The target was a VOC domain-containing protein from the Terrabacteria group.

Target sequence: MSVMTVPAINSVAWFEFGTNQPEKVKEFYGELFDWKYVLNTNTPGVTYHSVMTPGAQQPAGGVWDSEGGFPDYAVFYVVVQDVAATVARAERLGAEVLMAPVSDSAGFTFARLRDTAGNHFGVFSAPAR

Starting antibody Fv, numbered sequentially along each chain: VH: QVQLVQSGAEVKKPGASVKVSCKASGYTKKSNFVNWVRQAPGQGLEWMGWINPNKGKTDYAQKVQGRVTMTADTSTSTAYMDLRSLRSDDTAVYYCARMESIDLSSIYDVWGQGTTVTVSS VL: DIVMTQTPLSLSVTPGQPASISCKSSQSPLFGMSFFMPYWYLQKPGQPPQLLIYEITQRFSGVPDRFSGSGSGTDFTLKISRVEAEDVGIYYCMQQFGKIFTFGQGTKVEIK

Predicted structure:
Amino acid sequence: MSVMTVPAINSVAWFEFGTNQPEKVKEFYGELFDWKYVLNTNTPGVTYHSVMTPGAQQPAGGVWDSEGGFPDYAVFYVVVQDVAATVARAERLGAEVLMAPVSDSAGFTFARLRDTAGNHFGVFSAPAR
Amino acid sequence: QVQLVQSGAEVKKPGASVKVSCKASGYTKKSNFVNWVRQAPGQGLEWMGWINPNKGKTDYAQKVQGRVTMTADTSTSTAYMDLRSLRSDDTAVYYCARMESIDLSSIYDVWGQGTTVTVSS
Amino acid sequence: DIVMTQTPLSLSVTPGQPASISCKSSQSPLFGMSFFMPYWYLQKPGQPPQLLIYEITQRFSGVPDRFSGSGSGTDFTLKISRVEAEDVGIYYCMQQFGKIFTFGQGTKVEIK
Repeated sequence: MSVMTVPAINSVAWFEFGTNQPEKVKEFYGELFDWKYVLNTNTPGVTYHSVMTPGAQQPAGGVWDSEGGFPDYAVFYVVVQDVAATVARAERLGAEVLMAPVSDSAGFTFARLRDTAGNHFGVFSAPAR
Repeated sequence: QVQLVQSGAEVKKPGASVKVSCKASGYTKKSNFVNWVRQAPGQGLEWMGWINPNKGKTDYAQKVQGRVTMTADTSTSTAYMDLRSLRSDDTAVYYCARMESIDLSSIYDVWGQGTTVTVSS
Repeated sequence: DIVMTQTPLSLSVTPGQPASISCKSSQSPLFGMSFFMPYWYLQKPGQPPQLLIYEITQRFSGVPDRFSGSGSGTDFTLKISRVEAEDVGIYYCMQQFGKIFTFGQGTKVEIK
């Protein structure tokens, strides 16, 4: 399996579409930018494709098929050292926490926020190797 | 406020079918997933499946796959759950529910009053 | 199949004392797909379930602050800082993972 190479702390390191029309999204950006897609999970009820951008050694983002159970979105994620600390600082700056920090089994910790202008974005920290 | 009102209690014999209705009233949004959840007497909640009325798409829990059909009539804001080849262990209260995010910061969680289905010989 | 395992299945609590209910999922959240997970419900006798907590930690509208949720990975906890008589009922954790919904077995909470 590929080992994730983490970009510089506080940089944009992932993007994600949530959409009820994933085939249209994949087709559009594939035609426009020559993006390629890899199905990442065989988990029942979840369809998620990683996005391979031209020349990339690892995925740059993902496309989640929401099936209409969630409003469509396109968000960026910033990689940070400490998600919980970043969320706390963001709240003090006036951000709204949309999804509190949570860790997955691979050791990624992530959260979703709305900035002071109302824009949805995410933060994450990569697992220790 | 959205309310979900279900059809009345049913008594059925093994091998029969039952069709439970769930009518939404009040304000509704584009996200219209209707979940069906049942609860046998003295037992826990068991998810049966959902329908997206706008797309007609469904997904069913493995335990009832092949015996259930979920449909919807958007003109009347009514969802239906049709369970066939009834067995005594299908005796339960059947709930419809809308358990959806409106956006990441708010949630919509509304349950019908429940419909008692009794399957007995 | 996704399984949600609750412990304990039953609690008897002296009024005013804390209570804690654990829930373990066979399916972890995936990065970028933590939509509607996990939830905590209370079902009072003779009533439909009512939502207490969504998305691990978020209290639903009108839920008292004595209820709190926490967790990460596959392990989640509902805490009641001071149990009151109105808190009697059966508590369920539930996971939505994409379009799949799975309830735990339930935890009956009674006043001692």

Every structure and outcome here was predicted, and none was measured.

The first candidate paired H:Lys55Tyr with L:Phe31Val (H: and L: mark the binder's heavy and light chains, and target residues have no prefix). Its predicted affinity was lower than that of the starting design. H:Lys55 had hydrogen-bonded to the backbone of Asn20, while L:Phe31, in CDR-L1, had nestled among Trp14, Tyr77, Phe110 and Phe124. The candidate could not be placed reliably on the target. Valine was probably too small for that aromatic pocket, although either edit could have been responsible.

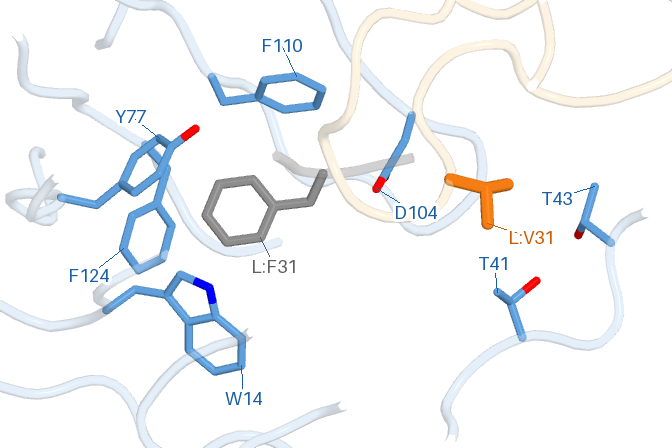
L:Phe31Val laid onto the earlier pose near Trp14, Tyr77, Phe110 and Phe124, with the old side chain gray, the new one orange and target residues blue. Dashes in these pictures mark polar contacts in a single prediction; the text goes by what most predictions agree on, which may be fewer bonds.

L:Met33Val, made alone in the starting design, was computed to be unfavorable. This CDR-L1 methionine had rested against Val46 and Tyr48. No dependable pose emerged with valine, but the result suggested that a short, branched side chain could not replace methionine's flexible reach.

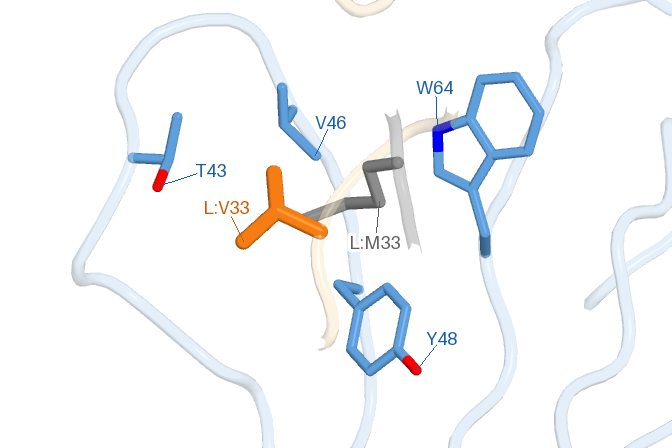
L:Met33Val beside Val46, Tyr48 and Trp64.

Next came L:Ser28Gly/L:Phe31His, which was predicted to diminish binding. Glycine removed the hydroxyl of a serine that had hydrogen-bonded to the target's Ser105. Histidine kept a ring at L:31, but a smaller and more polar one, plausibly a poor match for the aromatic pocket. The binding mode was uncertain, and the two effects could not be separated.

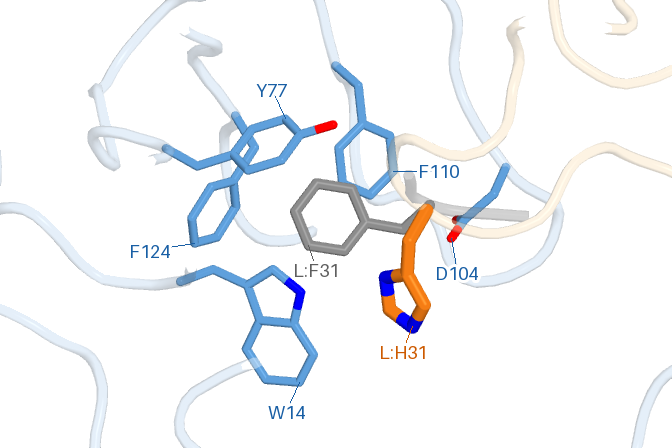
L:Phe31His among Trp14, Tyr77, Phe110 and Phe124.

H:Leu104Asp/L:Phe97Ile was inferior to the starting design by the score. The CDR-H3 leucine had lain against Phe70 and His120, and the CDR-L3 phenylalanine against Thr43 and Val46. New contacts could not be assigned with confidence. Burying a charge beside Phe70 may have been costly, as may the loss of the light-chain ring.

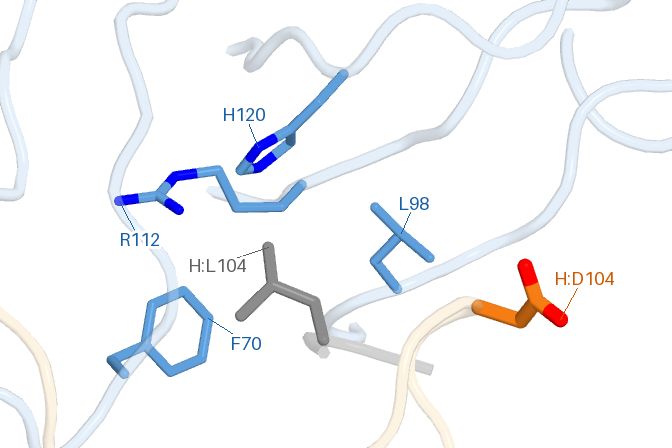
H:Leu104Asp laid onto the earlier pose, near Phe70, Arg112 and His120.

With H:Ser105His/L:Phe35Met, predicted affinity was lower. H:Ser105 had formed hydrogen bonds to Glu96 and Arg114, and L:Phe35 had touched Trp64 and Phe70. Histidine may have crowded a small polar site, or methionine may have fitted less well against aromatic neighbors, but there was no trustworthy pose to decide the matter.

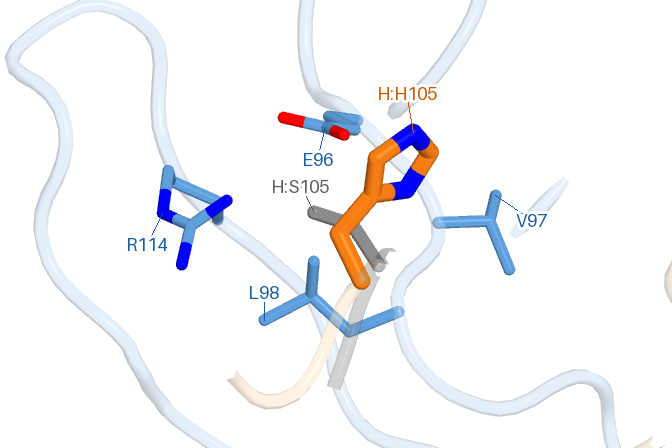
H:Ser105His near Glu96, Leu98 and Arg114.

H:Ser106Lys/L:Lys99Val was expected to enhance affinity, and it replaced the start as the best design so far. Neither residue at H:106, in CDR-H3, made lasting contact with the target. In CDR-L3, valine kept the lysine's backbone hydrogen bond to Gly45 and its packing against Gly45 and Glu67, but gave up the salt bridge to Glu67. Elsewhere, L:Pro29 gained contact with Val102, while H:Ser105 lost its bond to Arg114 and L:Ser28 its bond to Ser105. These contacts did not readily explain the improvement.

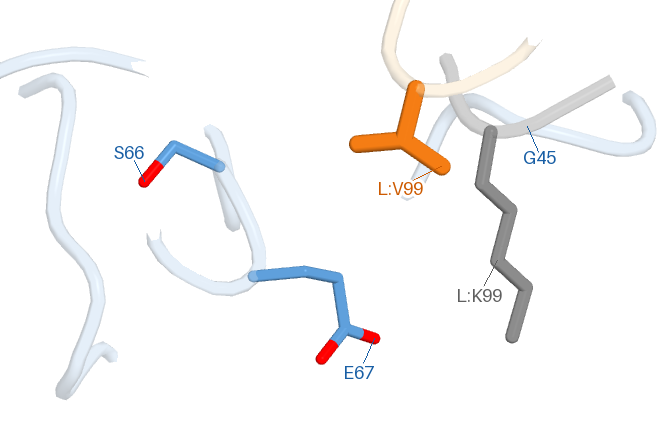
L:Lys99Val alongside Gly45, Ser66 and Glu67.

On that background, H:Leu104Thr/H:Ser105Arg was computed to be strongly unfavorable. Threonine offered less hydrophobic surface than the leucine that had covered Phe70 and His120. Arginine put a bulky positive group where serine had only grazed Arg114. Lost packing and charge repulsion were both plausible causes, though the complex could not be modelled with confidence.

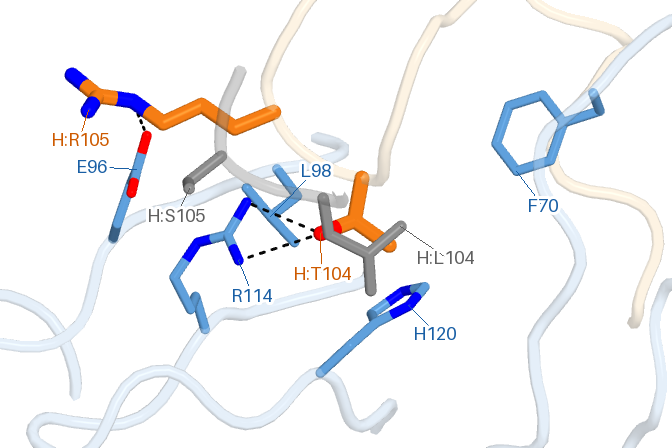
H:Leu104Thr/H:Ser105Arg with Phe70, Glu96, Arg114 and His120.

L:Met33Pro/L:Phe35His was predicted to diminish binding sharply. In the best design so far, the methionine met Val46 and the phenylalanine met Trp64 and Phe70, whereas the candidate had no well-defined pose. Proline shortened one side chain and constrained the loop, and histidine made the other more polar. Together with the earlier edits here, this suggested a need for reach at L:33 and a nonpolar ring at L:35.

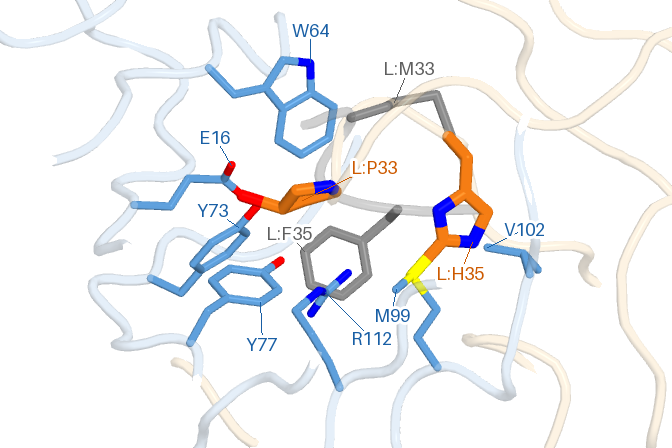
L:Met33Pro/L:Phe35His near Trp64, Tyr73, Tyr77 and Arg112.

L:Pro29Ile/L:Gly32Pro was superior by the score, and both CDR-L1 edits were carried forward. Isoleucine retained the old proline's contacts with Val102 and Ser103 and extended to Asp104 and Phe110. The new proline at L:32 leaned on Trp14, and the backbone hydrogen bond at that position switched from Tyr48 to Tyr77. H:Ser105 also regained its bond to Arg114, although L:Met33 lost touch with Val46. Added hydrophobic contact and a stiffer loop may both have helped, but neither edit was tested alone.

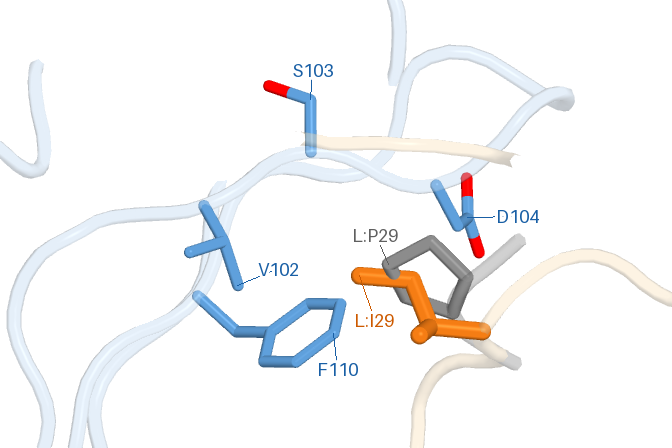
L:Pro29Ile beside Val102, Ser103, Asp104 and Phe110.

The single edit H:Ser101Met was predicted to boost binding and joined the best design so far. This CDR-H3 serine had only brushed Pro71, whereas methionine lay against both Phe70 and Pro71. A longer, nonpolar side chain apparently covered that hydrophobic patch better. In the light chain, L:Ser34 also picked up contact with Arg112.

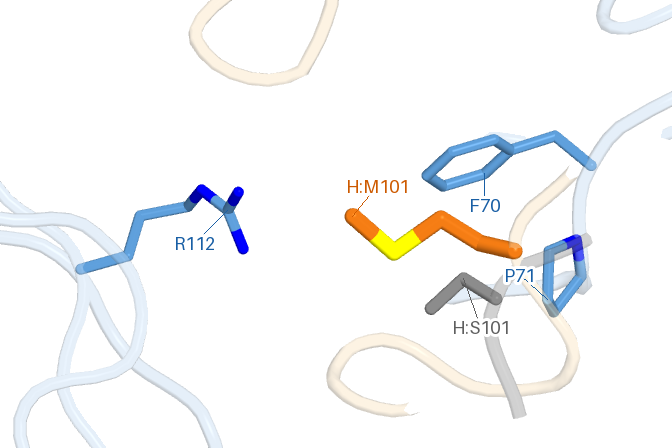
H:Ser101Met with Phe70, Pro71 and Arg112.

For L:Met33Val/L:Thr57Ser, predicted affinity was much lower. Valine still contacted Tyr48, and the CDR-L2 serine skimmed Ala100 just as threonine had. The differences lay elsewhere: despite some new contacts, L:Ile29 lost Phe110, L:Pro32 lost its hydrogen bond to Tyr77, and L:Ser34 lost Met99. Valine may have shifted the seating of CDR-L1, consistent with its unfavorable result alone, though a contribution from L:Thr57Ser could not be excluded.

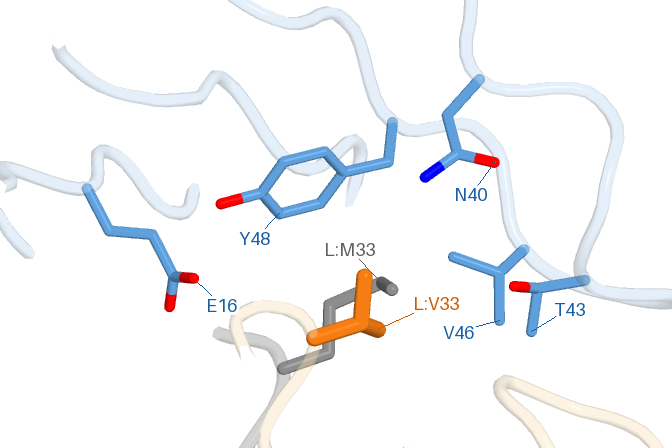
L:Met33Val near Thr43, Val46 and Tyr48.

H:Lys106Gln/L:Ile29Leu was expected to reduce affinity greatly. H:106 had no stable target contact before or after. At L:29, isoleucine's packing against Val102, Ser103, Asp104 and Phe110 gave way to glancing contact with Asp104 and Ser105. The hydrogen bonds from L:Ser28 to Ser105 and from L:Pro32 to Tyr77 also disappeared. Leucine has the same size but branches farther from the backbone, so shape seemed to matter at this site.

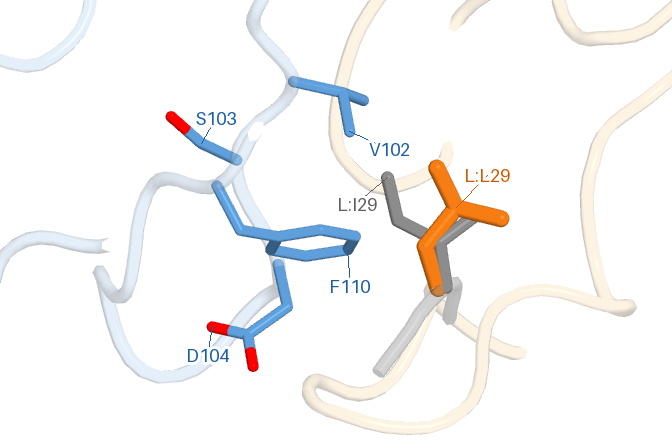
L:Ile29Leu next to Val102, Ser103, Asp104 and Phe110.

H:Phe33Ile/L:Ile29Leu was far inferior by the score to the best design so far. The CDR-H1 phenylalanine had lain across Glu67, Gly68 and Gly69, a glycine-rich stretch that may suit a flat ring better than a branched chain. No reliable pose was obtained. A second large drop involving L:Ile29Leu added to the suspicion against leucine without isolating its effect.

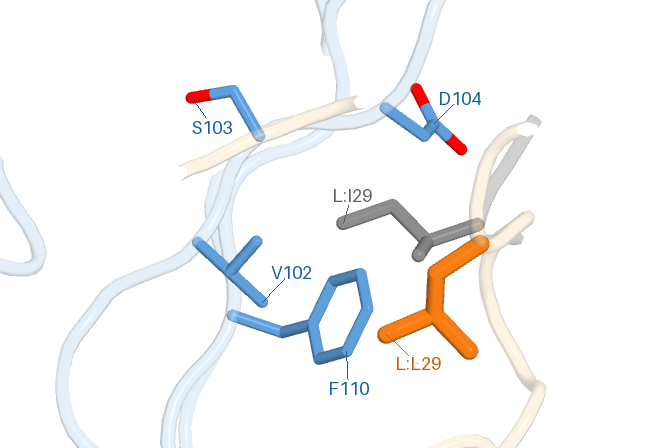
L:Ile29Leu with Val102, Ser103, Asp104 and Phe110.

L:Gln58Asn was computed to be favorable and was kept. The CDR-L2 glutamine had made only faint contact with Val97, Leu98 and Ala100. Asparagine, one methylene shorter, hydrogen-bonded to the backbone of Leu98, perhaps because its amide was better positioned. The heavy-chain contacts shifted too: H:Trp50 settled against Gly68 and Gly69, and H:Asn52 moved its hydrogen bond from the backbone of Glu67 to that of Gly68. Meanwhile, H:Phe33 lost Glu67 and H:Lys55 lost its bond to the Asn20 backbone.

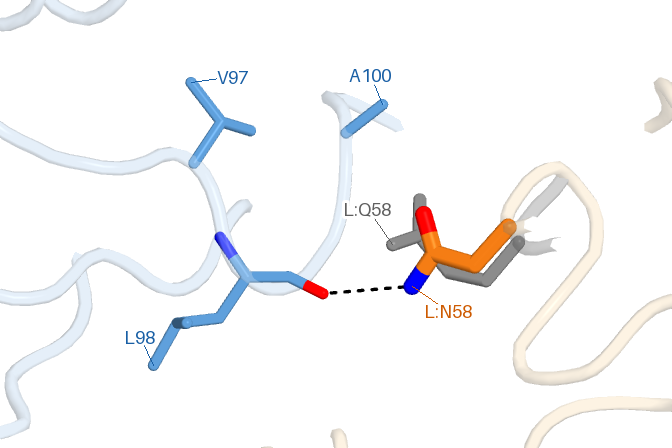
L:Gln58Asn beside Val97, Leu98 and Ala100.

That candidate was the best overall, carrying H:Ser101Met/H:Ser106Lys/L:Pro29Ile/L:Gly32Pro/L:Gln58Asn/L:Lys99Val. Its predicted affinity was far higher than that of the start, and its interface was modelled with confidence.

Final sequence: VH: QVQLVQSGAEVKKPGASVKVSCKASGYTKKSNFVNWVRQAPGQGLEWMGWINPNKGKTDYAQKVQGRVTMTADTSTSTAYMDLRSLRSDDTAVYYCARMEMIDLSKIYDVWGQGTTVTVSS VL: DIVMTQTPLSLSVTPGQPASISCKSSQSILFPMSFFMPYWYLQKPGQPPQLLIYEITNRFSGVPDRFSGSGSGTDFTLKISRVEAEDVGIYYCMQQFGVIFTFGQGTKVEIK

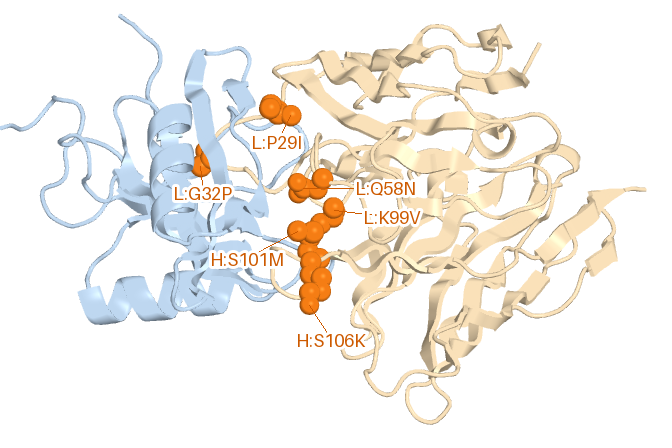
The final complex, with the target pale blue, the binder pale orange and the side chains that differ from the start shown as orange spheres.

Against this target, the predictions favored a largely hydrophobic, closely fitted CDR-L1. That meant isoleucine at L:29 against Val102 and Phe110, phenylalanine at L:31 in the aromatic pocket, proline at L:32 on Trp14, a long, flexible methionine at L:33 by Tyr48, and phenylalanine at L:35 by Phe70 and Tyr73. They also favored surrounding Phe70 with the nonpolar H:Phe33, H:Met101 and H:Leu104. The preferred polar contacts included the short side chains of L:Asn58 at the Leu98 backbone and H:Ser105 at Arg114. Salt bridges from H:Asp103 to Arg114 and from L:Glu55 to Arg112 accompanied them, but were never tested by an edit.

The clearest edit to avoid was valine at L:33. On the less direct evidence of paired edits, the predictions also disfavored leucine at L:29, replacing the interface phenylalanines, polar or charged residues at H:104, and bulky ones at H:105.